# A nanobody against a phosphotyrosine phosphatase domain

The starting design was a nanobody (VHH) modelled against helices and an adjoining loop of a phosphotyrosine protein phosphatase I domain-containing protein from Alphaproteobacteria. All structures and binding changes described here were computed, and none was observed experimentally.

Target sequence: MRILFVCGRARARSPTAEQIFARLPGIETASAGVSPDADEPVDADHLTWAEIVVVMERAHRRKLMRRFGAALRGTRLVCLDIPDVHDFMAPALVALLDARAGRFLPR

Starting nanobody: QLQLVESGGGLVQAGGSLRLSCTASGSTMAMGWFRQGPGKEREFVAVIRFGSGNMYYVDSVKGRFTISRDNAKNTLYLQMNSLKSEDTAVYYCAGNKSIDSPTDYWGKGTRVTVSS

Numbering ran sequentially along each chain, without an antibody scheme. The binder's Ala30, Phe34, Ala94 and Asn96 surrounded target Pro91. Along the same helix, binder Asp104 hydrogen-bonded to the backbone of target Ala92, binder Arg49 formed a salt bridge with target Asp98, and binder Ile99 lay against target Leu96 and Ala99. To the side, binder Tyr56 rested on target Ile20, Arg23 and Met89.

Each candidate was made from, and compared with, the parent sequence, meaning the best design so far.

## The Pro91 helix and its flanks

The predicted verdict on G95F with I99V was much worse binding. Binder Gly95 had only grazed target Pro91, and the candidate had no reliable pose. A ring in place of glycine may have strained the binder, but valine also shortened the side chain facing target Leu96.

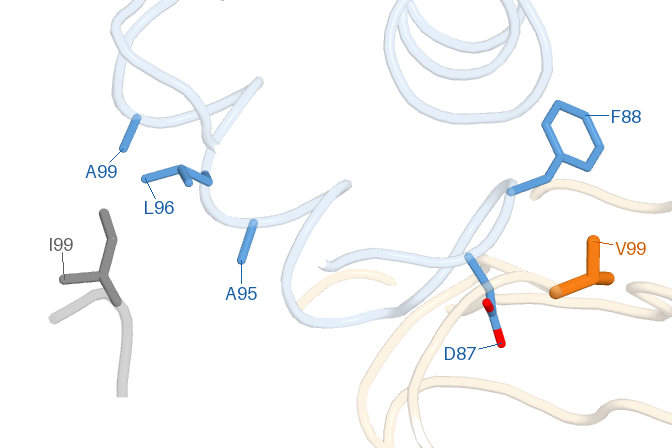
I99V, overlaid on the parent's pose near target Leu96 and Ala99, with the old side chain gray, the new orange and target residues blue. The close-ups each come from a single predicted structure, whose polar contacts are dashed; a bond that most other predictions lack is treated as absent in the text.

Carrying Y56L and A94F, the binder was predicted to bind far worse than the parent sequence. Leucine removed the ring lying on target Ile20, Arg23 and Met89, while phenylalanine added bulk at target Pro91. With no dependable pose, either could have been responsible.

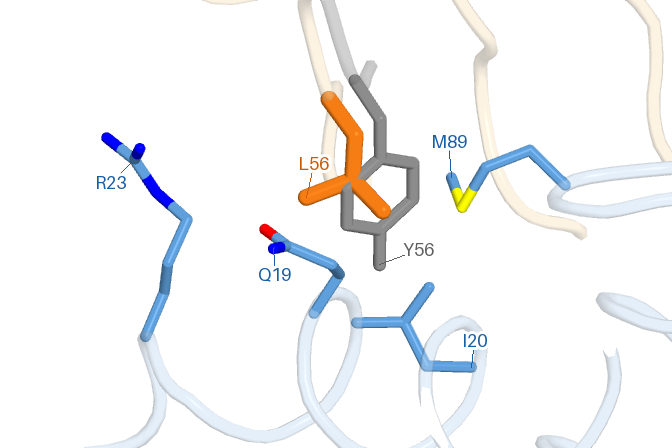
Y56L beside target Gln19, Ile20, Arg23 and Met89.

Computed affinity following I99L and P102L turned out far lower. Binder Pro102 had scarcely met target His86 and Ala92, so its role may have been to shape its own loop. The candidate could not be placed confidently, and altered branching at binder position 99 may also have mattered.

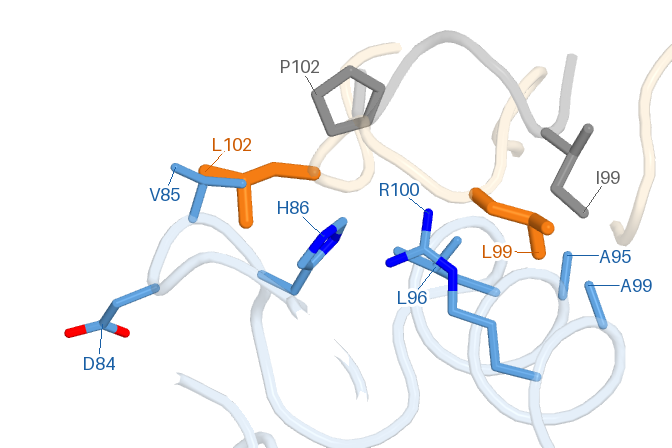
I99L and P102L, overlaid on the parent's pose near target His86, Leu96 and Ala99.

The R49M and A94Y mutations seemed to hurt predicted binding. Methionine could not keep the salt bridge to target Asp98, and tyrosine may have crowded target Pro91, but the pose was too uncertain to tell.

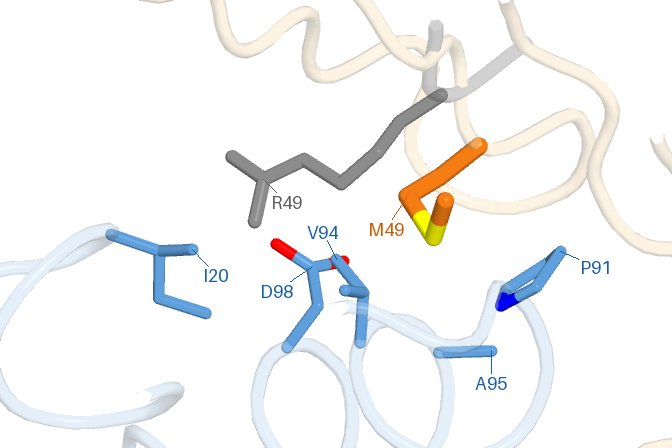
R49M near target Val94, Ala95 and Asp98.

The binder with A30G and D104S was a comparable hit in the model, and the parent sequence was retained. Glycine nearly lost touch with target Pro91. Serine gave up packing on target Ala92 but kept the backbone hydrogen bond, suggesting that this bond needed no charge.

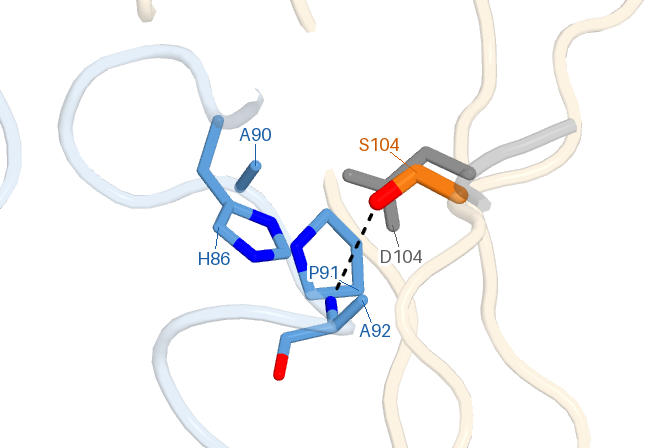
D104S near target Pro91 and Ala92.

## Around target Asp98 and Arg23

For R49V with N96Q, the computed verdict was improved binding, and this candidate became the parent sequence. Valine lost the salt bridge but sat against target Val94, Ala95 and Asp98, while binder Ser52 and Asn54 gained hydrogen bonds to that aspartate. Binder Tyr56 also reached target Val94, and glutamine kept asparagine's contacts with target Pro91 and Ala92. Removing the long arginine plausibly let its neighbours approach, although neither mutation was tested alone.

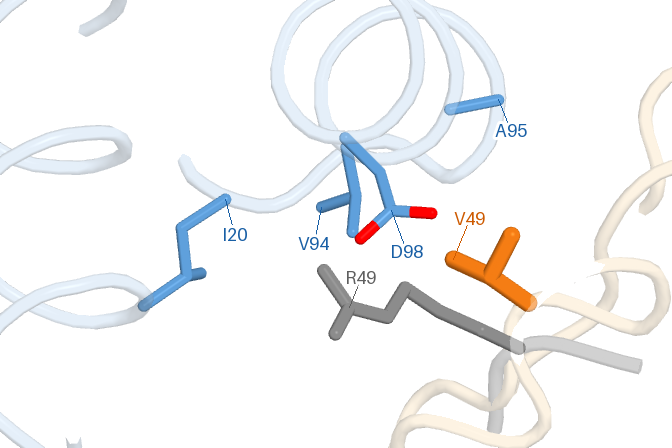
R49V beside target Val94, Ala95 and Asp98.

With A30L and N54S, the binder was expected to bind far worse than its new parent. No trustworthy pose emerged. Leucine may have been too large beside target Pro91, or serine too short to reach target Asp98 as asparagine had.

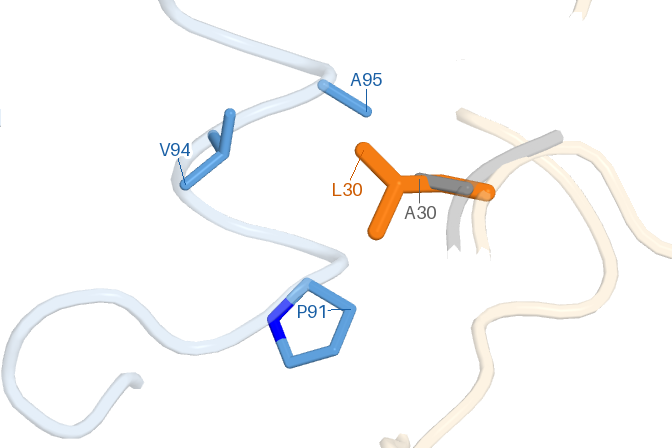
A30L near target Pro91, Val94 and Ala95.

Predicted affinity after M55T and I99V was essentially unchanged, and neither was kept. Threonine lost methionine's faint contact with target Arg23, and valine only brushed target Leu96. This tolerance pointed to G95F as the likelier cause of the earlier loss involving I99V.

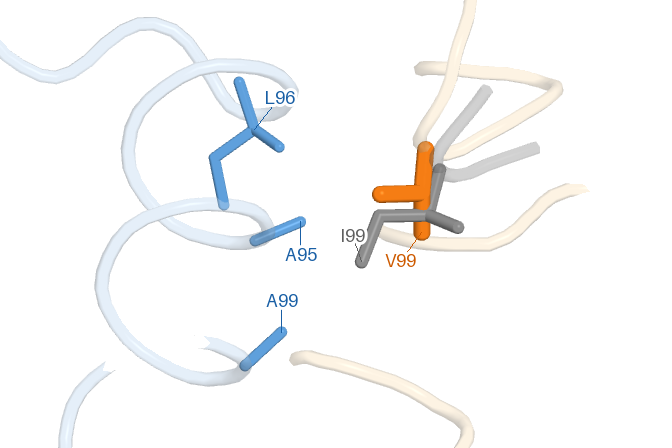
I99V near target Ala95, Leu96 and Ala99.

The A30Y and Y56L pair appeared to weaken modelled binding. Binder Tyr30 extended from target Pro91 to Val94 and Ala95 and hydrogen-bonded to Asp98, but binder Ser52 and Asn54 lost their bonds to that residue. Binder Leu56 gained target Gln19 while giving up Arg23 and Val94.

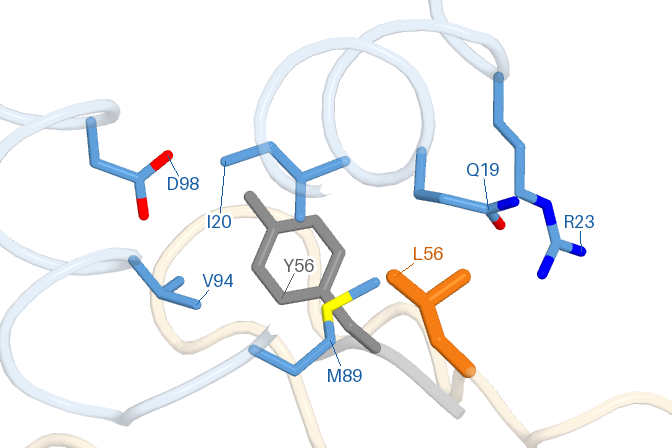
Y56L among target Gln19, Ile20, Arg23, Met89 and Val94.

The candidate with A30M and V49Y was a far weaker predicted hit than the parent sequence. Both mutations enlarged small side chains facing the target helix, at Pro91 and around Val94. Crowding was plausible, though no reliable pose confirmed it.

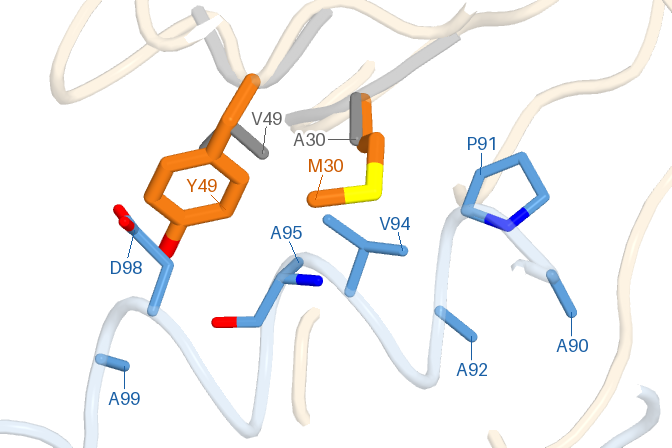
V49Y and A30M, overlaid on the parent's pose near target Pro91, Val94 and Asp98.

The verdict on A30Y alone was sharply worse predicted binding, with no convincing placement. This isolated binder position 30 and suggested little spare room beside target Pro91. The contacts did not explain why the loss had been milder alongside Y56L.

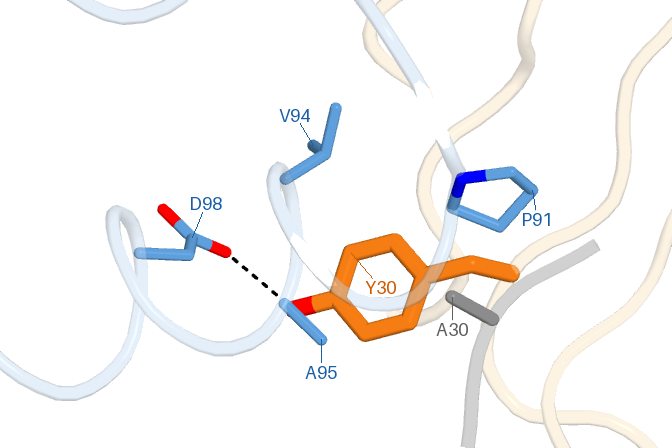
A30Y near target Pro91, Val94, Ala95 and Asp98.

Carrying M55Y and Q96N, the binder was predicted to bind better, and it became the parent sequence. Where methionine had hardly touched target Arg23, binder Tyr55 made a backbone hydrogen bond, so any role for its ring was probably indirect. The restored binder Asn96 stayed on target Pro91 and Ala92, and binder Val47 and Ile99 gained packing along that helix. The credit could not be divided between the mutations.

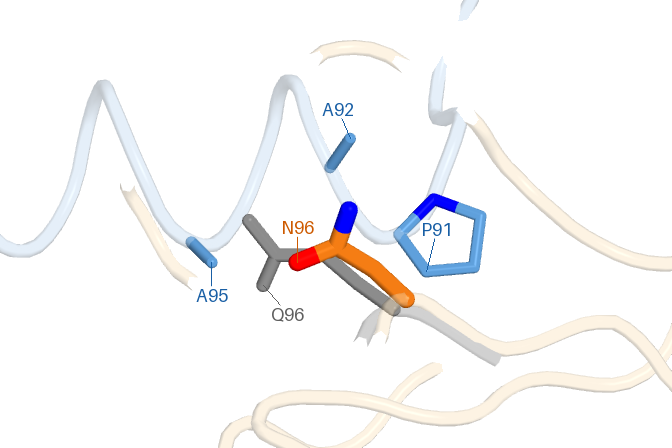
Q96N beside target Pro91, Ala92 and Ala95.

## Target Ala92 and the surrounding surface

Modelled affinity following A94I and N96F stayed about level, so the parent sequence stood. Both larger residues still met target Pro91, and phenylalanine added target Ala95. However, binder Phe34 left target Pro91 and binder Ile99 lost target Ala95 and Ala99, so gains and losses may have cancelled.

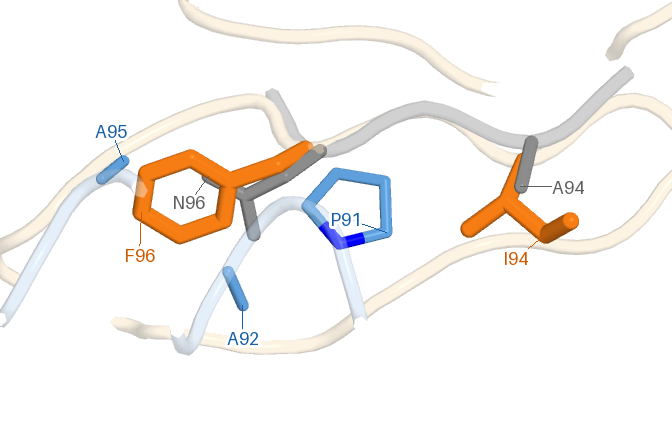
N96F and A94I beside target Pro91, Ala92 and Ala95.

The V49Y and D104Y mutations seemed to hurt greatly in the prediction. Binder Tyr49 lost valine's contact with target Val94. Binder Tyr104 traded the backbone hydrogen bond at target Ala92 for a bond to target Asp87, and binder Asn96 came off target Pro91. The rings may have disturbed the seating of the helix.

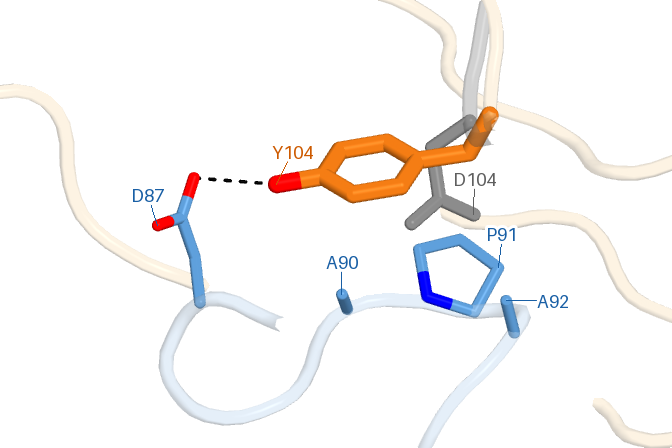
D104Y near target Asp87, Ala90, Pro91 and Ala92.

The binder with S101D was a stronger predicted hit and became the parent sequence. Serine and aspartate alike only skimmed target Ala92, and binder Asp104 lost its packing against target Pro91. The gain belonged to this single mutation, but the contacts did not explain it.

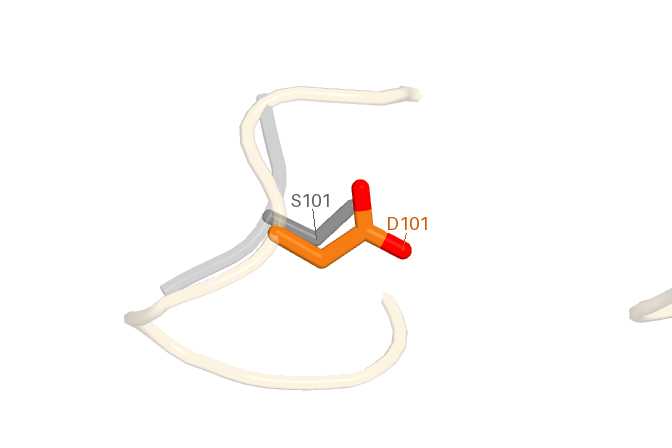
S101D, with no target residue close enough to be drawn.

For N96D, the computed verdict was worse binding. Aspartate kept asparagine's contacts with target Pro91 and Ala92, and binder Pro102 gained target Leu96. Since the two side chains are similar in shape, the likely cost was placing a charge against a nonpolar patch.

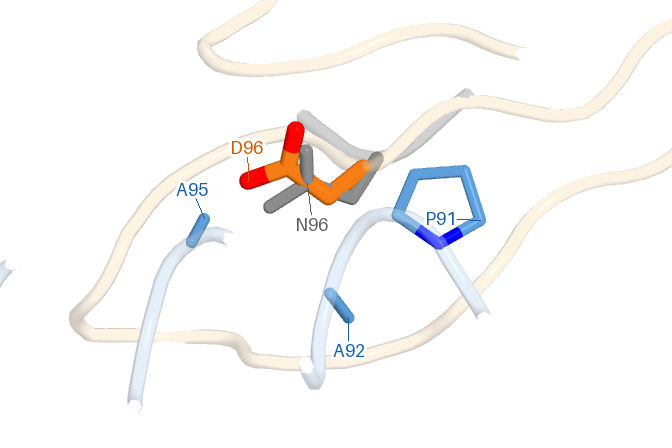
N96D beside target Pro91, Ala92 and Ala95.

Bearing A30E and Y56W, the binder was expected to bind far worse than the parent sequence. Glutamate brought a like charge close to target Asp98, which lost its hydrogen bond from binder Ser52. Tryptophan lacked tyrosine's contact with target Arg23, and binder Val47 and Val49 left target Val94. Repulsion and bulk may both have contributed.

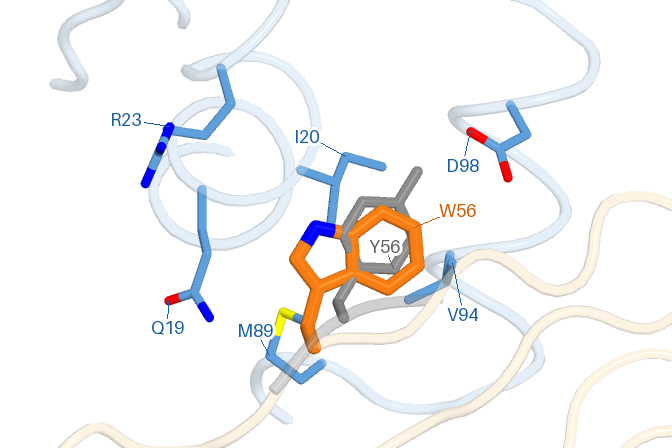
Y56W among target Ile20, Arg23, Met89 and Val94.

Predicted affinity following A94I and I99Y turned out lower. Tyrosine kept target Ala95 and Leu96 and added Ala99, while binder Ile94 stayed on target Pro91 and binder Phe34 again lost it. A94I had been tolerated alongside N96F, which cast suspicion on tyrosine without isolating it.

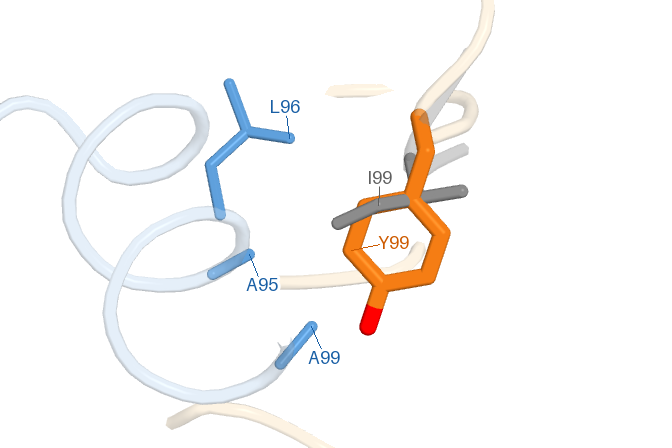
I99Y beside target Ala95, Leu96 and Ala99.

## The interface as a whole

The best design carried R49V, M55Y and S101D. It was predicted to bind far better than the start, with moderate confidence in its modelled interface.

Final nanobody: QLQLVESGGGLVQAGGSLRLSCTASGSTMAMGWFRQGPGKEREFVAVIVFGSGNYYYVDSVKGRFTISRDNAKNTLYLQMNSLKSEDTAVYYCAGNKSIDDPTDYWGKGTRVTVSS

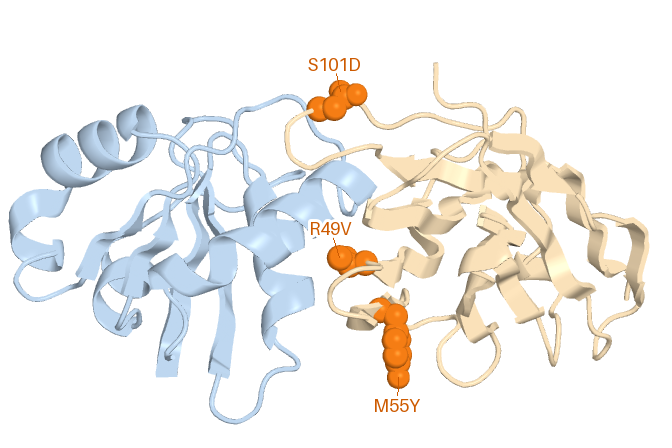
The final complex, with the target pale blue, the binder pale orange and side chains differing from the start as orange spheres.

The predictions favored a close fit around target Pro91, built from binder Ala30, Phe34, Val47, Ala94 and an uncharged residue at 96. Near target Val94 and Asp98, they favored a compact binder Val49, with Ser52 and Asn54 supplying hydrogen bonds. Binder Phe44 and Tyr56 provided aromatic packing around target Met89, binder Tyr55 made a backbone bond with target Arg23, and a small acceptor at binder position 104 suited the backbone of target Ala92. Binder Asp101 was preferred for reasons that remained unclear.

The predictions disfavored tyrosine at binder position 30 and aspartate at 96. Paired mutations also argued, less directly, against other large or acidic residues at 30, aromatic rings at 49, 94, 95, 99 or 104, and replacing the binder's Asn54, Tyr56 or Pro102.